# Side-chain replacements in a minibinder against a YkoF-like protein

A binder that covers exposed hydrophobic side chains must also accommodate the polar and charged groups among them, which are costly to strip of water without a new partner. The site studied here, on a thiamin/hydroxymethyl pyrimidine-binding YkoF putative domain-containing protein, posed this problem across strands, loops and a helical segment.

Target sequence: MSIITAQVSLYPLRQESIGPTIREAVRVFRRRGLNTRVGEMSTLVWGEEQAIFGALQEAFHQAAERGDTVMTVVLSNACPAPGHGSDPAPPGATK

Starting 63-residue minibinder: SKEEEEYDKRILRLFKQHVKELKSILKSPDDVKEALRGAIEFIPDRLKPKTIRELEKIVEEVQ

Predicted starting complex, target first:
Amino acid sequence: MSIITAQVSLYPLRQESIGPTIREAVRVFRRRGLNTRVGEMSTLVWGEEQAIFGALQEAFHQAAERGDTVMTVVLSNACPAPGHGSDPAPPGATK
Amino acid sequence: SKEEEEYDKRILRLFKQHVKELKSILKSPDDVKEALRGAIEFIPDRLKPKTIRELEKIVEEVQ
Repeated sequence: MSIITAQVSLYPLRQESIGPTIREAVRVFRRRGLNTRVGEMSTLVWGEEQAIFGALQEAFHQAAERGDTVMTVVLSNACPAPGHGSDPAPPGATK
Repeated sequence: SKEEEEYDKRILRLFKQHVKELKSILKSPDDVKEALRGAIEFIPDRLKPKTIRELEKIVEEVQ
């Protein structure tokens, strides 16, 4: 089993709007086939371990090219799939 | 509604956790404040005005 979950927050600095930078990171996750759930202060991402780390590296690199940024990540293999089966997280499990 | 009250309380709790994380990484209080102001603008525009003022007060009190 190599499915893991990451909770990711991105805080770009000295940018007039952070929305585009955050949306680009989510697009990286989704383009790489990862399951994502965008929350108010973080994005939950889960999938195959190597894909997760590759996506985190790409997302951070793209954000860092725009300027200084902080990315916080919490990783776990203890509850790798928030939802039942292959669905997104069930109601109460992630909200 | 009660659901709106719980939403605002959850946002406040999460925001305070993120303040601690950012302060542990960023050495400049101004950088911490800037990051937090950006985060406030990203939150959906359905928070009560009182809650928005509480978030802004938390940011102003960052040292």

All structures and outcomes were obtained by computation, and none was measured experimentally. Each mutant was built on and compared with the baseline, the best design at that point.

## L14H

L14H appeared to have no effect on predicted binding. In the binder's first helix, both leucine and histidine only grazed target Met41, suggesting a peripheral position. The baseline was retained.

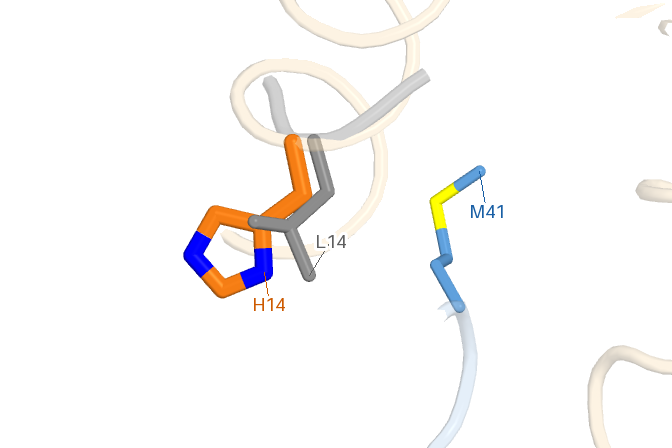
L14H beside target Met41, with the old side chain in gray, the new one in orange and target residues in blue. Dashes in these pictures mark polar contacts in a single prediction; only those that persist from model to model count as bonds in the text.

## Y7F/L22V/F42L

The Y7F/L22V/F42L mutant was predicted to bind far less avidly than the baseline. Binder Tyr7 had hydrogen-bonded to target Glu40, Leu22 had packed against target Tyr11 and Val70, and Phe42 against target Ile22. With a hydroxyl removed and two hydrophobic side chains reduced, the binder could not be placed reliably, and no single replacement could be blamed.

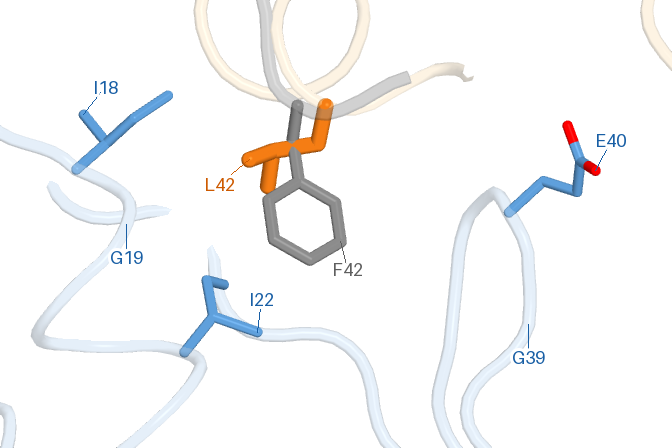
F42L near target Ile18, Gly19, Ile22 and Glu40.

## E34N

Relative to the baseline, E34N made the modelled interaction far weaker. Glu34, in the binder's second helix, had lain against target Leu13 and Arg14, forming a salt bridge with the arginine and a hydrogen bond to its backbone. The shorter, neutral asparagine probably could not sustain this arrangement, although the mutant gave no dependable complex to inspect.

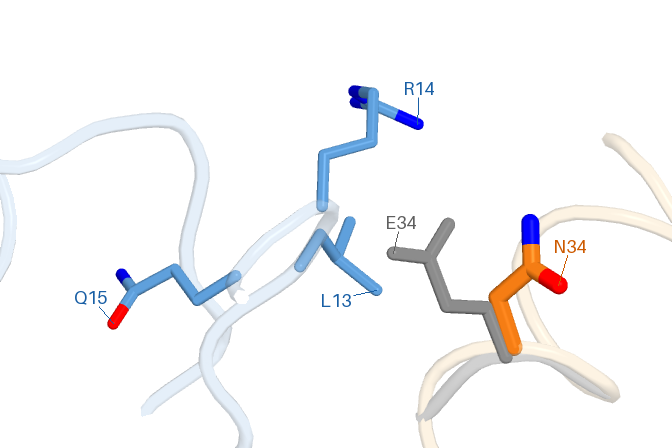
E34N superimposed on the baseline pose, with target Leu13, Arg14 and Gln15.

## F15L/H18K

F15L/H18K rendered the binder more potent in predicted binding and became the baseline. In the first helix, Leu15 kept the phenylalanine's contact with target Met41. Binder His18 had packed against target Tyr11 and Met41 and hydrogen-bonded to the tyrosine; the long, flexible lysine stayed against the methionine but bonded to target Ser9. Binder Glu21 also gained contact with target Thr72. The contributions of the two replacements were not separated here.

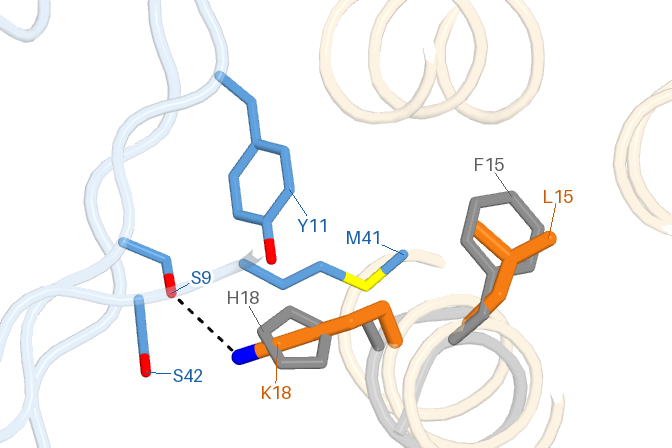
F15L/H18K with target Ser9, Tyr11 and Met41.

## G38L/R46W

G38L/R46W appeared to impair predicted binding severely. Binder Gly38, in the second helix, had just reached target Ile18, whereas leucine brushed target Pro12 and Gln15 through Ile18 without settling against them. In the binder's loop, Trp46 met target Gly92 and Ala93, where arginine had lacked a stable partner. Crowding at position 38 was one possible cause.

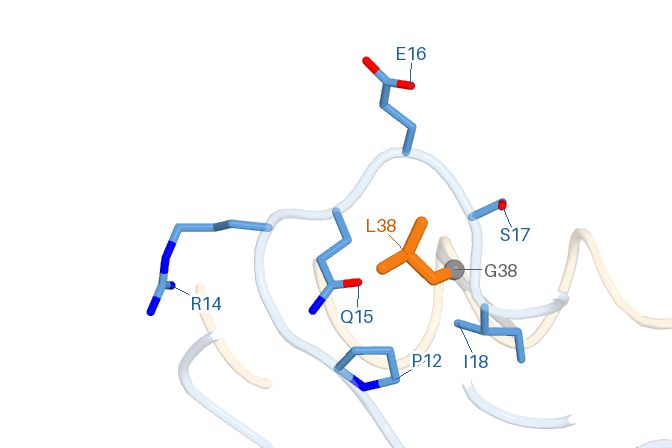
G38L near target Pro12 and Arg14 through Ile18.

## L26I/E34G

The L26I/E34G mutant was expected to bind less avidly than the baseline. Binder loop residue 26 still met target Val70, but Gly34 lost all the glutamate's contacts. Binder Asp31 also left target Leu13, while binder Ile43 gained target Glu40. The result again suggested a need for Glu34, although the contacts did not explain why the penalty was milder than for E34N.

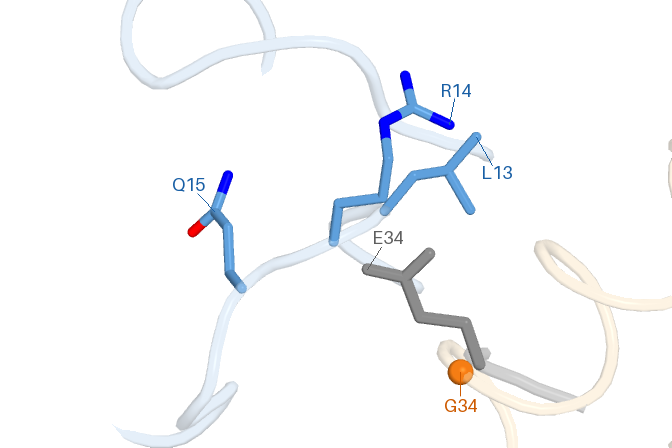
E34G with target Leu13, Arg14 and Gln15.

## L14Q/E41P

Relative to the baseline, L14Q/E41P made the computed interaction far weaker, and no credible binding mode emerged. Binder Leu14 and Glu41 had only skimmed target Met41 and Glu16, respectively. Since little direct contact was at stake, distortion of the second helix by proline was a plausible cause.

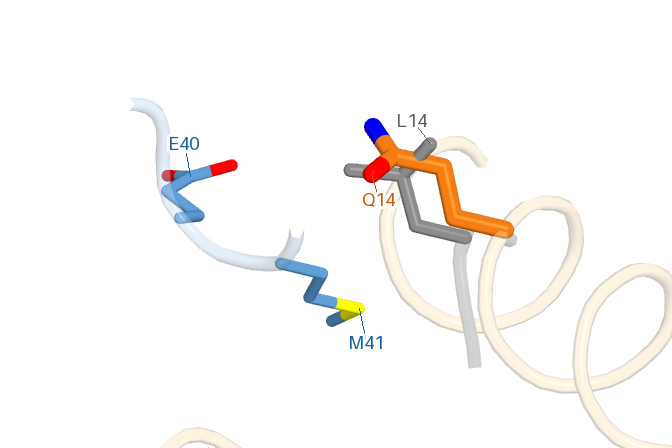
L14Q beside target Glu40 and Met41.

## F42Q

F42Q was predicted to render the binder more potent and was carried forward. At the end of the second helix, Phe42 had rested on target Ile18, Ile22 and Val38. Glutamine retained only Ile22 in this model, while binder Leu14 settled against target Met41. A slimmer side chain with a polar tip may have fitted this edge better, but the contacts alone did not explain the gain.

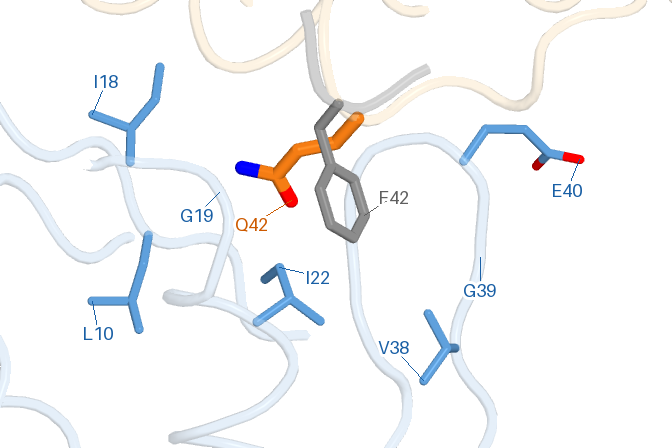
F42Q among target Ile18, Ile22, Val38 and Glu40.

## E41P

E41P appeared to impair modelled binding greatly. The glutamate's own contact, with target Ile18, had been marginal, and proline made no stable one. Farther along the helix, however, binder Asp31 lost its packing with target Leu13, and binder Glu34 its packing and backbone hydrogen bond with target Arg14. Proline lacks the amide hydrogen used in helical bonding and may have displaced this segment.

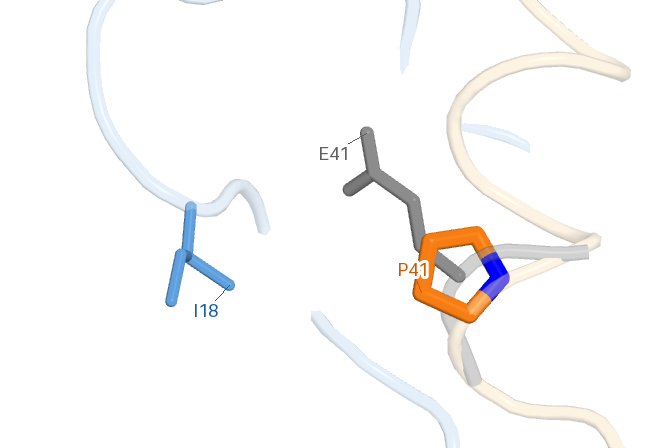
E41P beside target Ile18.

## R10G/K18F

The R10G/K18F mutant was predicted to bind far less avidly than the baseline, and its placement was uncertain. The replacements removed the groups through which binder Arg10 paired with target Glu40 and binder Lys18 bonded to target Ser9. Either loss, or loosening of the first helix by glycine, could have been responsible.

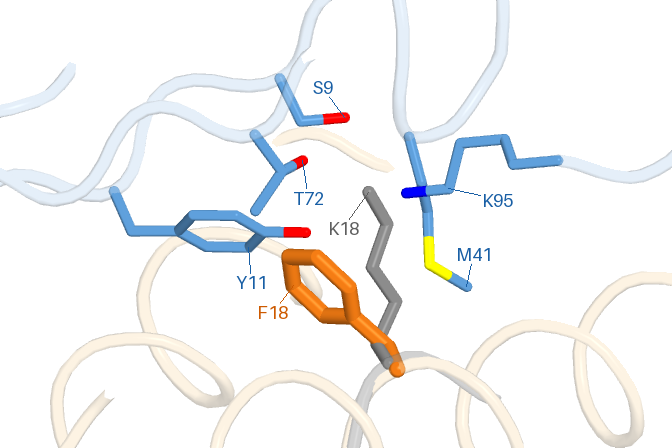
K18F superimposed on the baseline pose, with target Ser9, Tyr11, Met41 and Thr72.

## E4Q/K9R/I43L

Relative to the baseline, E4Q/K9R/I43L made the predicted interaction stronger, and all three replacements were kept. Positions 4 and 9 of the first helix had no lasting target contact before or after. In the loop, Ile43 had met target Met41, and leucine reached target Glu40 as well. Binder Leu14 and Ala39 lost their packing with target Met41 and Tyr11, respectively. Leucine's different branching may have improved the fit, but indirect effects of the other replacements remained possible.

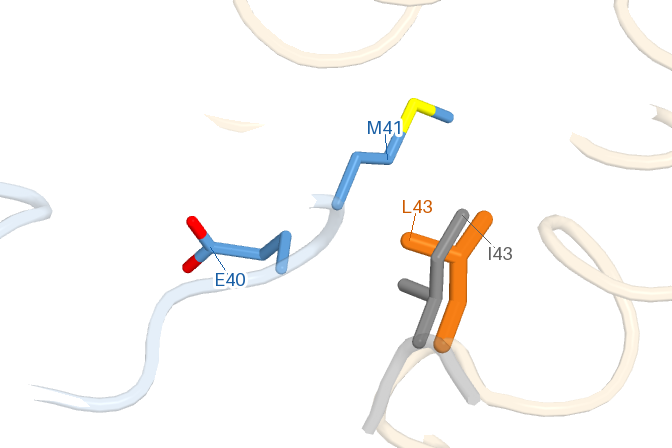
I43L with target Glu40 and Met41.

## R10N/Q42N/P44K

R10N/Q42N/P44K rendered the binder far less potent in the prediction. Asn10 lost the salt bridge to target Glu40, and Lys44 lost the loop proline's packing against that residue. Asn42 merely grazed target Ile18 and Gly19, whereas glutamine had rested on Ile18 and Ile22 in this baseline. Binder Glu21 and Leu43 also withdrew from target Thr72 and Met41, so the damage may have been cumulative.

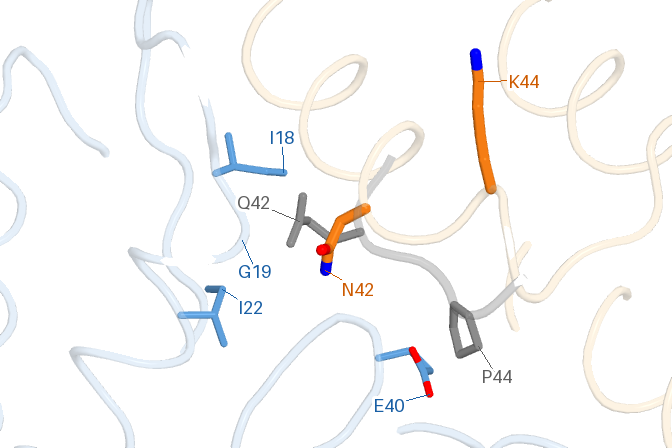
Q42N/P44K with target Ile18, Gly19, Ile22 and Glu40.

## L15F/A39V

L15F/A39V appeared to impair predicted binding. Binder residue 15 remained against target Met41. In the second helix, Ala39 had scarcely reached target Tyr11, whereas valine pressed on both Tyr11 and Met41. Other contacts formed, including a hydrogen bond from binder Lys18 to target Tyr11, but binder Leu22 lost target Val70, suggesting that the added bulk shifted the interface.

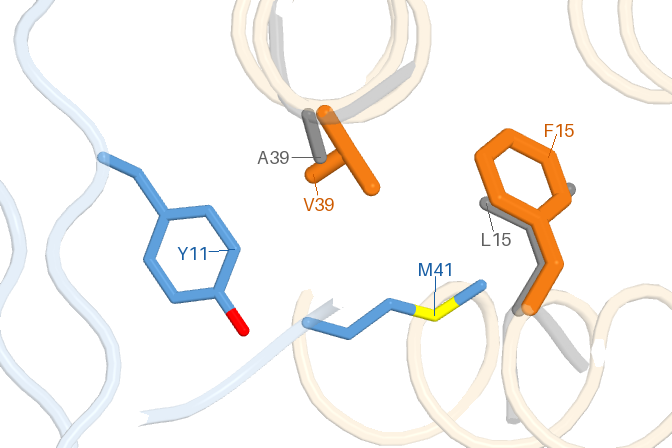
L15F/A39V with target Tyr11 and Met41.

## A39V

The A39V mutant was expected to bind far less avidly than the baseline. Valine again packed against target Tyr11 and Met41, while binder Glu21 lost its packing with target Thr72. This isolated valine as unfavorable despite its added contacts, perhaps because its branched side chain was too large for the space or less suited to a helix.

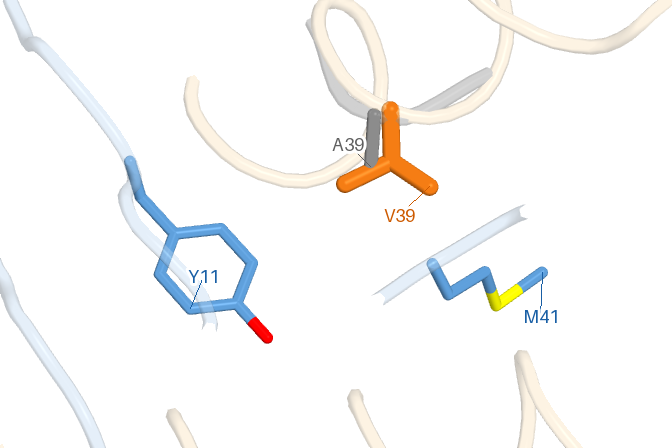
A39V with target Tyr11 and Met41.

## L15F/E21T/K48L

Relative to the baseline, L15F/E21T/K48L made the modelled interaction neither stronger nor weaker and was not adopted. Binder Phe15 kept contact with target Met41, and loop position 48 remained unengaged. Thr21 only brushed target Thr72, losing the glutamate's hydrogen bond and packing. New hydrogen bonds from binder Lys18 to target Tyr11 and the Met41 backbone may have compensated.

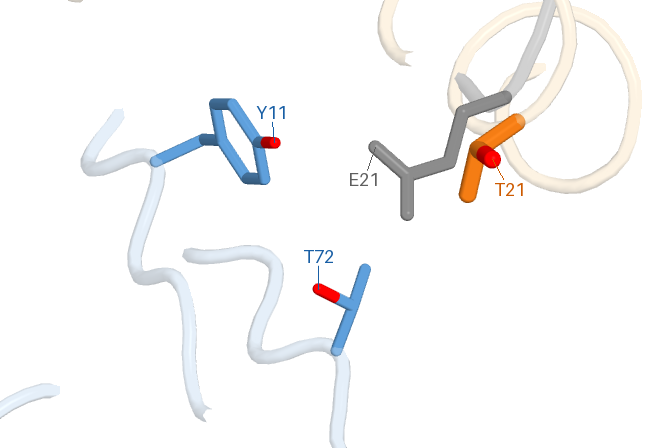
E21T with target Tyr11 and Thr72.

## I11L/D31W/P44K

I11L/D31W/P44K was computed to render the binder far less potent. In the first helix, Leu11 kept target Glu40 and added Met41. In the second, however, Trp31 gave up the aspartate's salt bridge with target Arg14 and hardly reached Leu13, while binder Lys44 again lost target Glu40. These losses probably outweighed the new packing.

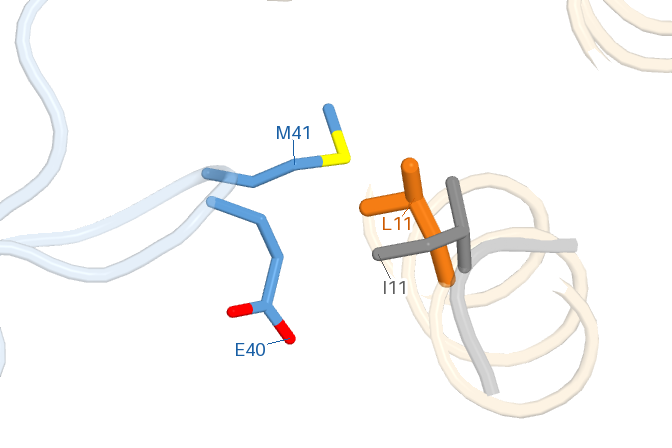
I11L with target Glu40 and Met41.

## L15F/V32I/A39V

L15F/V32I/A39V appeared to impair computed binding. Position 32 of the second helix made no stable target contact with either side chain, and Phe15 stayed against target Met41. As in L15F/A39V, binder Val39 pressed on target Tyr11 and Met41, and binder Leu22 lost target Val70. Both mutants fared less poorly than A39V alone, suggesting that Phe15 partly offset the valine.

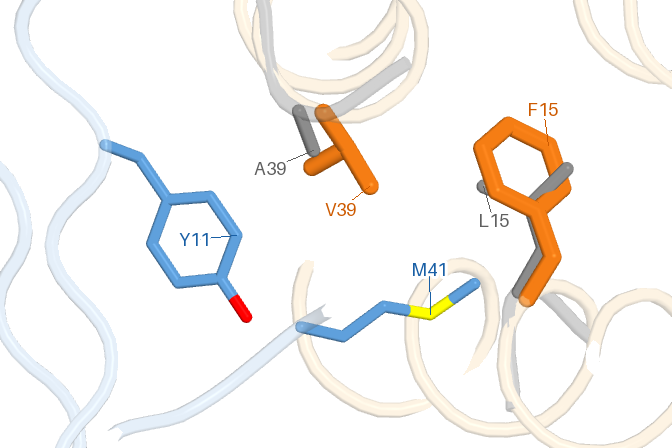
The L15F and A39V replacements with target Tyr11 and Met41.

## The final design and the preferences of the site

The best design combined E4Q/K9R/F15L/H18K/F42Q/I43L. It had a confidently modelled interface and was predicted to bind far better than the starting design.

Final sequence: SKEQEEYDRRILRLLKQKVKELKSILKSPDDVKEALRGAIEQLPDRLKPKTIRELEKIVEEVQ

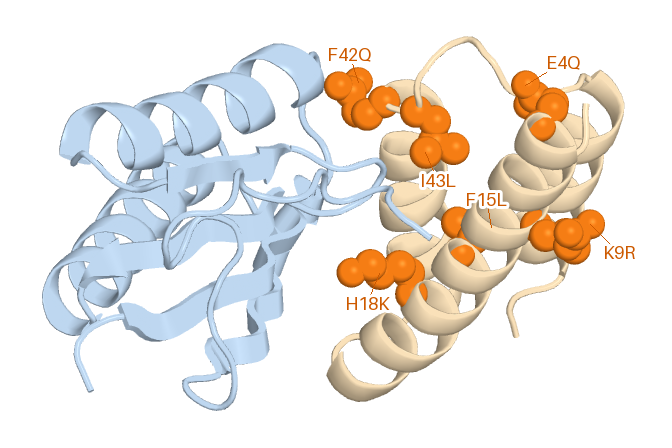
The final complex, with the target in pale blue, the binder in pale orange and side chains differing from the start as orange spheres.

The predictions favored a hydrophobic center flanked by complementary charges. Binder Leu15 and Leu43 covered target Met41, while Leu22, Leu26 and Ala35 covered the target's Tyr11 and Val70 patch; phenylalanine also seemed tolerable at position 15. On one flank, the binder's acidic Asp31 and Glu34 paired with target Arg14, with the clearest evidence for Glu34. On the other, binder Arg10 paired with target Glu40, surrounded by binder Tyr7, Ile11, Leu43 and Pro44. Binder Glu6 formed a salt bridge with target Lys95, although it was never varied.

The favored polar residues on the binder were Lys18 toward target Ser9, Gln42 against target Ile18 and Ile22, and the apparently replaceable Glu21 toward target Thr72. Single replacements argued against asparagine at binder position 34, valine at 39 and proline at 41. Combined mutants cautioned, less directly, against bulk at 38 and against removing Arg10, Asp31 or Pro44. Additional contacts did not by themselves improve predicted binding.